Client: The target is Spore-associated protein A from Streptomycetaceae: MNAVRRRAASTAAALALTAAATLAATGTAEAAVGPSVCGAGYNVVETANIGSVGKLYLTWNASTGKNCAVTIRNAPGPAVWMEVWVTRLDTGAGDVDNGDYTQYAGPVYINGRGTCIAFGGTIGNVSVTRGPGHCG

The starting nanobody is: QWQLVESGGGLVQAGGSLRLSCTASGFSIRPYNYAWYRQTAGNEREWVAFIDKYGDALYAKSVKGRFTISRDNAKNTVYLQMNSLKPEDTAVYYCATFVLGGRRSLGQHWGQGTPVTVSS

This is the structural model for those sequences.
């Protein structure tokens, strides 16, 4: 008697998990985090990959004379150590943001007029450093 | 007491080589980024080379391919290997640390510098 009735519920549970996974996939569509976190007037002048896990952006605002840098994961996830930094090479002055983040580090800013810039970013144990450049 | 001390400068003929050292005392170099600068009389300091805490290096256009910056965390020392030297490389060379965000004065100490003269 029990064998005949036993597992329409098991088949339905498996299909429900498949439907829940499909809904979870659609539920992961969030607003993209991008270099626009630097704010209005900041335009991308360099992008670098941080391994396969994220990107480092350098932006420039001609009105303020500032560079802005941000480190952004390719996908948000559990918090992981992240860092972004930017420095002007003539004086060594700079700015940094780091911590355990789910999506991005930064933005960080530096007065970039009349100097070349170095910048870098880290996600977990993967990092990238760029420069000298953007010497205006 | 925390210090950076440059050494290894001297007189060398054009085409020659020198290795400069920047040794830290009172702290570890491991968590910090470093740069070499140089200065000729009557001019502002010019950036020469940079190395991050992971060992990745950047160079000024005028020295790329001739100079190599490196670090040895075990010896608490940053190096500048200068090859194919030219008279225009004549300067006082300074080492500086880049302590970004929250650390006072560590990267503000340039030491006394080490003079390099390249004769023709």
């Amino acid at each position: 008697m029990n064998a005949v009735r036993r597992r329409a519920a098991s088949t339905a549970a498996a299909l429900a998990l498949t439907a829940a996974a499909t809904l979870a996939a659609t539920g992961t569509a969030e607003a993209a985090v991008g270099p626009s976190v630097c704010g209005a007037g900041y335009n991308v002048v360099e992008t670098a990959n941080i391994g396969s896990v994220g990107k480092l952006y350098l932006t420039w605002n001609a009105s303020t004379g500032k560079n802005c840098a941000v480190t952004i994961r390719n996908a948000p996830g559990p918090a992981v150590w992240m860092e972004v930094w930017v420095t002007r090479l003539d004086t060594g002055a700079g700015d940094v943001d780091n911590g355990d983040y789910t999506q991005y580090a930064g933005p960080v800013y530096i007065n970039g007029r009349g100097t070349c810039i170095a910048f870098g970013g880290t996600i977990g144990n993967v990092s990238v450093t760029r420069g000298p450049g953007h010497c205006g | 007491q925390w210090q950076l001390v440059e050494s290894g400068g001297g007189l060398v003929q054009a085409g020659g080589s020198l290795r400069l050292s920047c040794t830290a005392s009172g702290f570890s170099i491991r968590p910090y980024n470093y740069a070499w600068y140089r200065q000729t009389a009557g001019n502002e300091r010019e950036w020469v080379a940079f190395i991050d805490k992971y060992g990745d290096a950047l160079y000024a256009k005028s020295v790329k391919g001739r100079f190599t910056i490196s670090r040895d965390n075990a010896k608490n020392t940053v190096y500048l290997q200068m090859n194919s030297l030219k008279p225009e490389d004549t300067a006082v060379y300074y080492c500086a640390t880049f302590v970004l965000g929250g650390r006072r004065s560590l990267g503000q100490h340039w030491g006394q510098g080490t003079p390099v003269t390249v004769s023709s």

Consultant: The structures and binding effects are all computed rather than measured, so they may be mistaken.

Client: Numbering each chain sequentially, how does the nanobody mutant N33E/Y59R fare?

Consultant: It ranks lower than the start, which remains the incumbent. Originally, N33 in CDR1 grazes target W85, and Y59 in CDR2 grazes target P132. The mutant has no reliable pose, so its contacts cannot explain the decline, and neither new charge can be blamed individually.

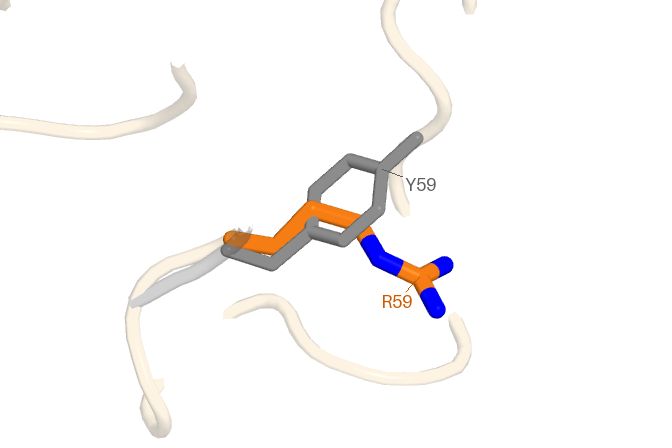
Y59R overlaid on the earlier pose, with the old side chain gray and the new one orange; target residues, blue in close-ups, are too distant to appear here. Throughout, dashed lines are the polar contacts of just the one model drawn; the description keeps to bonds found in a majority of the models.

Client: What about F50N/D52L, both in CDR2?

Consultant: Predicted affinity decreases sharply. In the incumbent, F50 rests against target W85 and D52 hydrogen-bonds to target T129. The mutant cannot be placed with confidence, but asparagine lacks the aromatic ring and leucine's side chain cannot hydrogen-bond, so either loss could contribute.

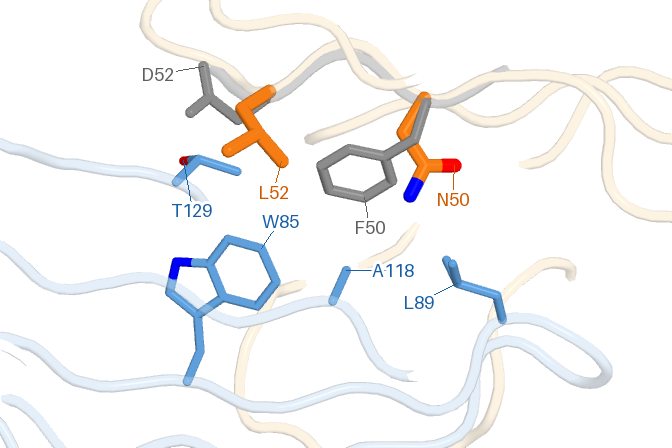
F50N/D52L overlaid on the earlier pose, with target W85, L89, A118 and T129.

Client: What does Q108L do in CDR3?

Consultant: The ranking hardly moves, so the incumbent stays. Q108 has no consistent partner, whereas leucine lies against target T91 and G92. That added contact is apparently not enough on its own.

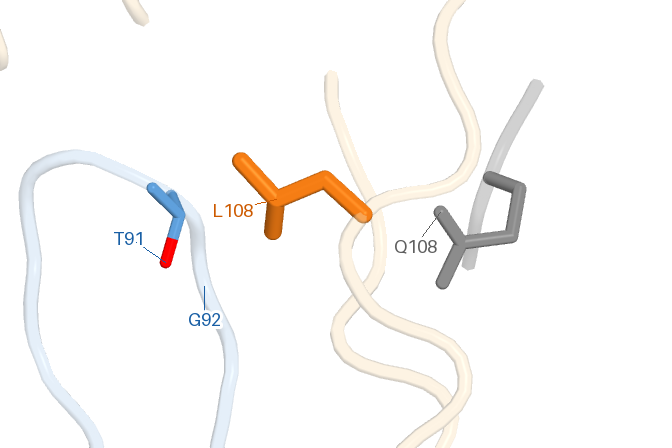
Q108L beside target T91 and G92.

Client: And S105R/Q108L together?

Consultant: This mutant is predicted to bind more tightly and becomes the incumbent. L108 again meets target T91 and G92, while CDR3 position 105 goes from no steady contact to brushing target G94. Since Q108L alone is neutral, S105R seems to make the difference, although it may need the leucine, and so faint a contact hardly explains why.

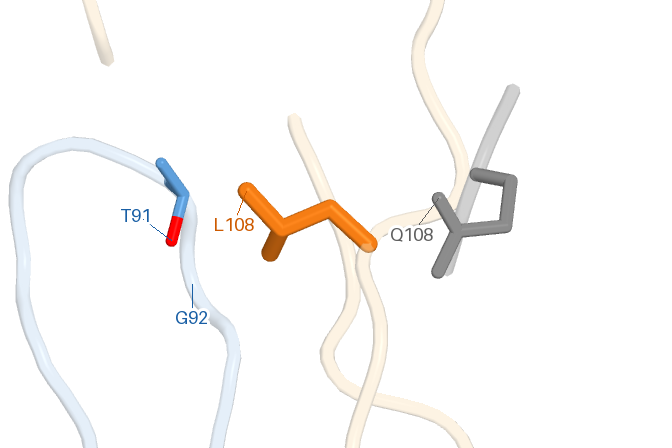
Q108L within the double mutant, with target T91 and G92.

Client: How does F50Y compare with that design?

Consultant: It is strongly disfavored by the calculation. Tyrosine adds only a hydroxyl to the ring that sits against target W85, yet no dependable pose emerges. Perhaps this spot accommodates extra bulk or polarity poorly.

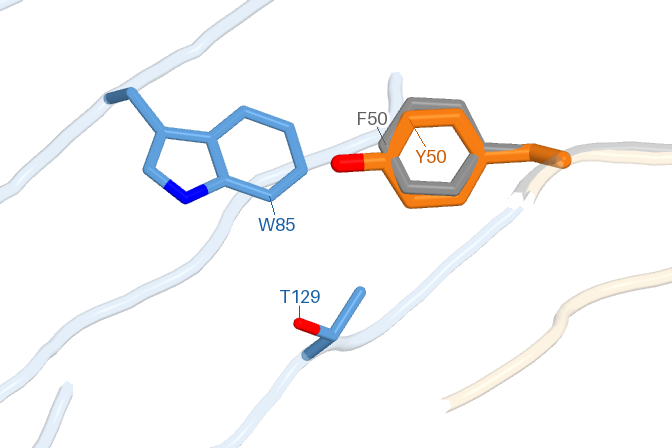
F50Y overlaid on the earlier pose, with target W85 and T129.

Client: What happens with D56T in CDR2?

Consultant: Predicted affinity increases, and the replacement is carried forward. Aspartate only skims target S127 and T129, while threonine settles against T129. A neutral, branched side chain with a methyl group plausibly fits this uncharged patch of strand better than a carboxylate, which is costly to remove from water.

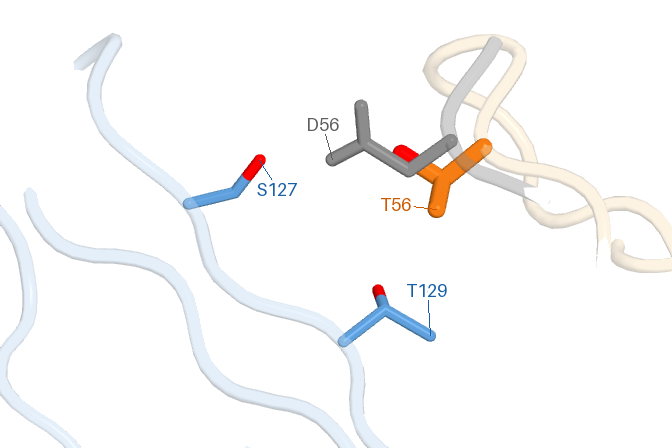
D56T with target S127 and T129.

Client: With T56 in place, what does F50Y give?

Consultant: A much poorer predicted binder than the incumbent. This time there is a pose, and tyrosine leans on target W85 just as phenylalanine does. That shared contact does not explain the drop, though the cost of burying a hydroxyl might.

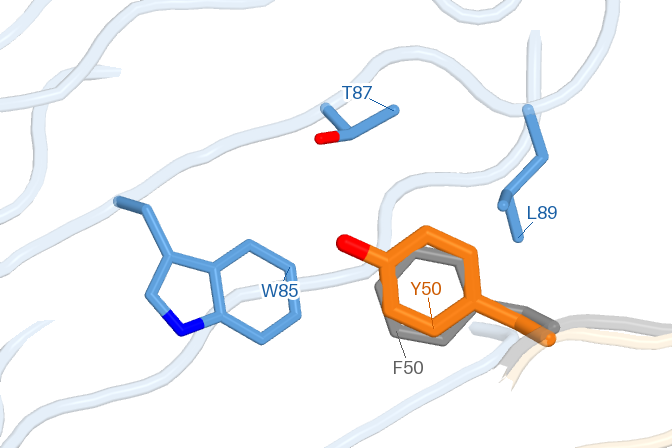
F50Y with target W85, T87 and L89.

Client: How about G101V in CDR3?

Consultant: It ranks far higher and takes over as the incumbent. Neither glycine nor valine holds a steady contact with the target, so direct contacts offer no explanation. Valine restricts the backbone more than glycine does and may help hold the loop in a suitable shape, but that is an inference.

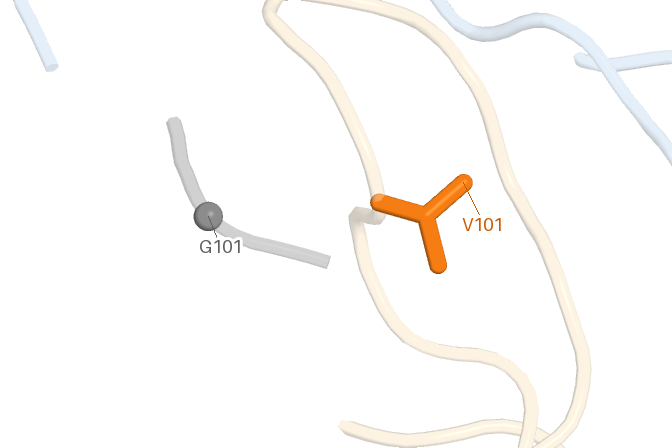
G101V with the old binder overlaid on the new pose and no target residue near enough to draw.

Client: Where does N33H land?

Consultant: About level with the incumbent, so N33 stays. Histidine makes fuller contact with target W85 than asparagine's glancing touch, as a ring might be expected to, but this brings no clear predicted benefit.

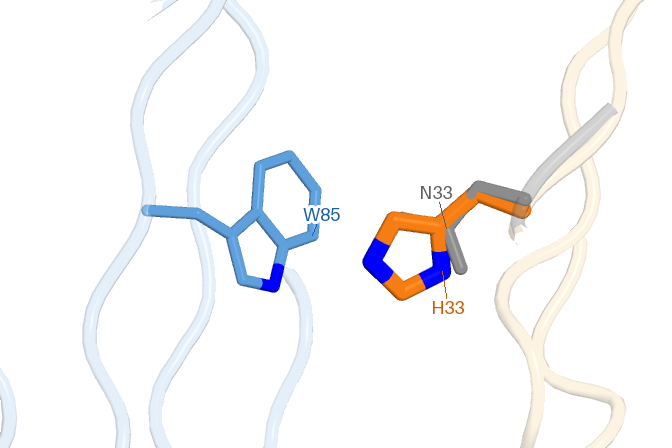
N33H beside target W85.

Client: What is the effect of F98L/R104K in CDR3?

Consultant: The mutant is predicted to bind far more weakly. F98 covers target T87 and G92, while the smaller leucine keeps only G92. R104 pairs backbone to backbone with target V96, hydrogen-bonds to the backbones of target V96 and P107, and lies against target D97, though near the like-charged target R6.

Lysine keeps the backbone pairing and forms a salt bridge with D97, but loses the other hydrogen bonds and sits near target R7, also positive. Binder L106 gains contact with target D95. The lost ring contact or hydrogen bonds may outweigh these gains, but the two replacements cannot be separated.

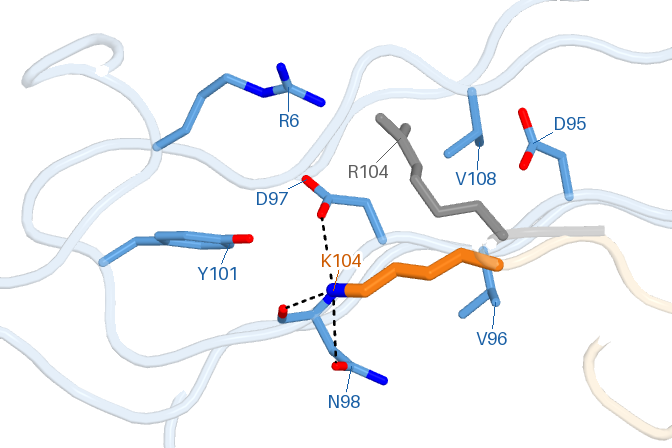
R104K with nearby target residues including R6, D95, V96 and D97.

Client: And Y54F in CDR2?

Consultant: Predicted affinity is essentially unchanged, and Y54 is retained. The ring still meets target S127, but the hydrogen bond to target T122 goes with the hydroxyl. Elsewhere, binder L108 loses touch with target T91. Neither interaction appears essential.

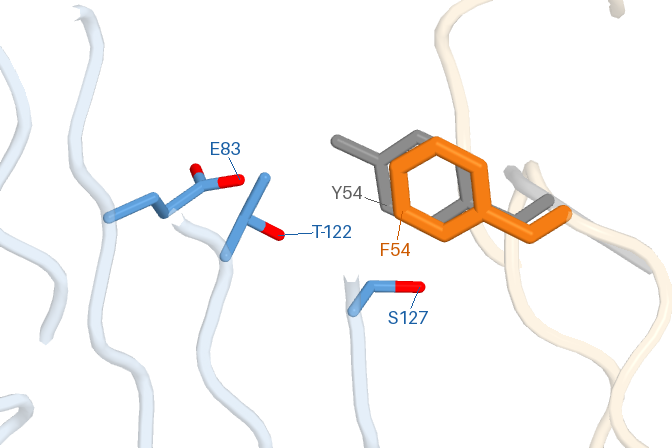
Y54F with target E83, T122 and S127.

Client: What comes of R104H/R105H?

Consultant: The calculation has no real preference, so both arginines stay. H104 keeps the hydrogen bonds to target V96 and gives up target P107 and D97, but also avoids the like charge near target R6. H105 hydrogen-bonds to target D95, where R105 only brushes target G94, D95 and Y109. Gains and losses may cancel.

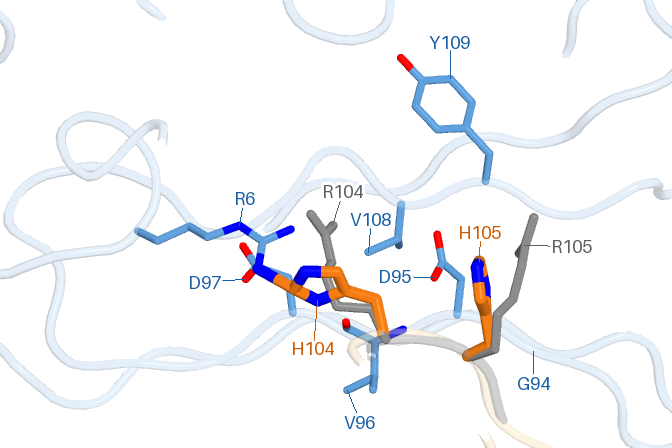
R104H/R105H with target R6, G94, D95, V96, D97, V108 and Y109.

Client: How does N33L/R104K rank?

Consultant: Far lower than the incumbent. Leucine, like asparagine, scarcely reaches target W85. Lysine loses the hydrogen bonds of R104 and merely skims target D95 and V96. New contacts from binder Y32 to target E83, including a hydrogen bond, and from binder L100 to target V96 do not compensate. R104K now features in two large drops, which makes it suspect, although each includes another replacement.

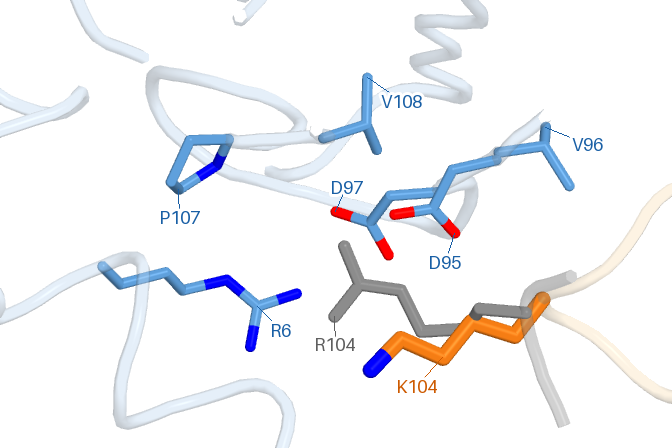
R104K with target R6, D95, V96, D97, P107 and V108.

Client: What about T56S/R105S?

Consultant: Predicted affinity falls steeply. Without threonine's methyl group, S56 retains only a marginal contact with target T129. S105 lies against target G94 and forms a backbone hydrogen bond with it, replacing arginine's light contacts. Both replacements remove residues from earlier gains, so either could be responsible despite that new bond.

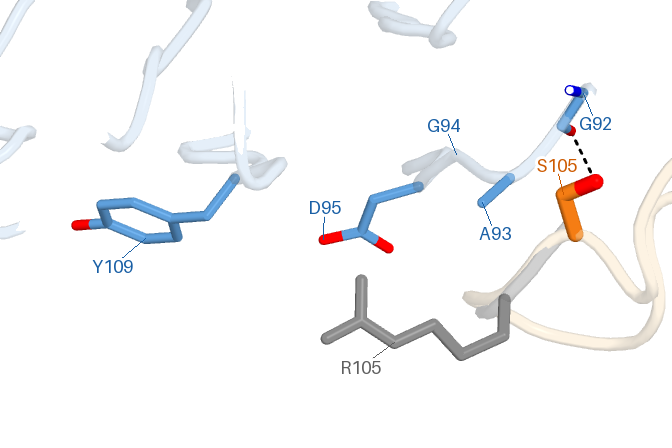
R105S with target G92, A93, G94, D95 and Y109.

Client: What does Y59F give?

Consultant: A comparable predicted binder, leaving the incumbent in place. Either ring only grazes target P132, so the hydroxyl seems to contribute little.

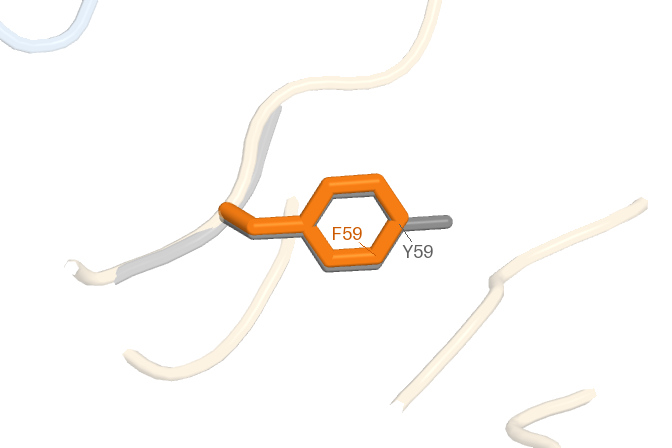
Y59F, with no target residue near enough to draw.

Client: And Y59T?

Consultant: It also ranks about the same and is not adopted. Threonine keeps the faint contact with target P132, suggesting that this position does not need a ring.

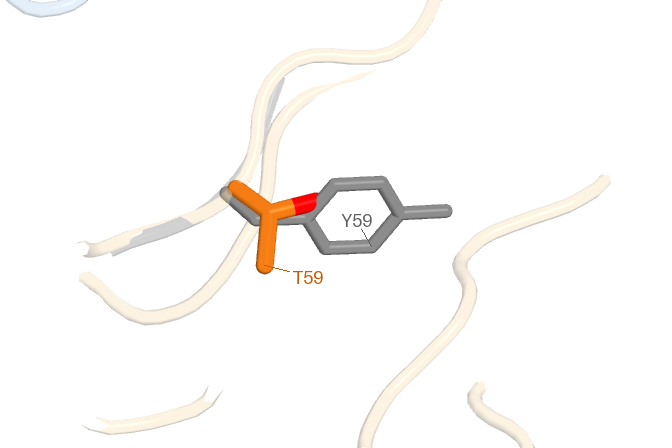
Y59T, with no target residue within drawing distance.

Client: Which design is best overall?

Consultant: The incumbent carrying D56T/G101V/S105R/Q108L, which ranks far above the start and has a confidently predicted interface: QWQLVESGGGLVQAGGSLRLSCTASGFSIRPYNYAWYRQTAGNEREWVAFIDKYGTALYAKSVKGRFTISRDNAKNTVYLQMNSLKPEDTAVYYCATFVLVGRRRLGLHWGQGTPVTVSS

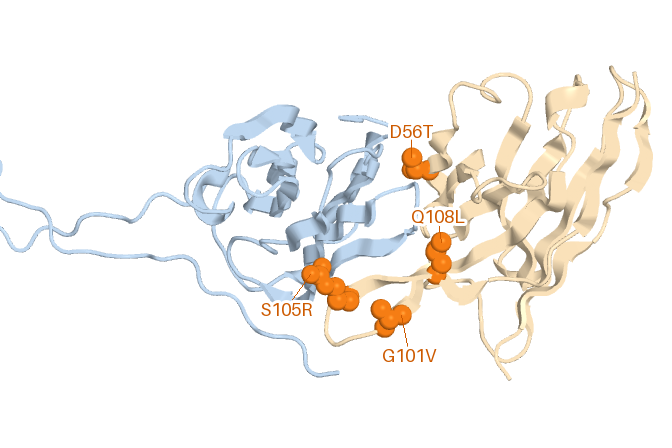
The whole final complex, with the target pale blue, the binder pale orange and the side chains from D56T/G101V/S105R/Q108L as orange spheres.

Client: So what does this target want from a binder?

Consultant: The predictions favor aromatic side chains against its strands and neighboring loops: binder F50 on target W85, F98 on target T87 and G92, and framework Y37 and W47 around target L89. CDR2 adds polar partners, with K53 forming a salt bridge to target E83 and D52 hydrogen-bonding to target T129. Threonine is preferred to aspartate at binder position 56, also against T129, while L58 spans target T129 to G131.

In CDR3, the modelled interface uses backbone pairing, R104 with target V96 and L106 with target G94. The calculation favors valine over glycine at 101, and R105 together with L108, although histidines at both 104 and 105 are tolerated. Elsewhere in the binder, histidine at 33, phenylalanine at 54, and phenylalanine or threonine at 59 make little difference.

The clearest replacement to avoid is F50Y, so keep phenylalanine there. The predictions also disfavor N33E/Y59R and, more strongly, F50N/D52L, T56S/R105S and both pairs containing R104K, though those warnings apply to the pairs rather than to any single replacement.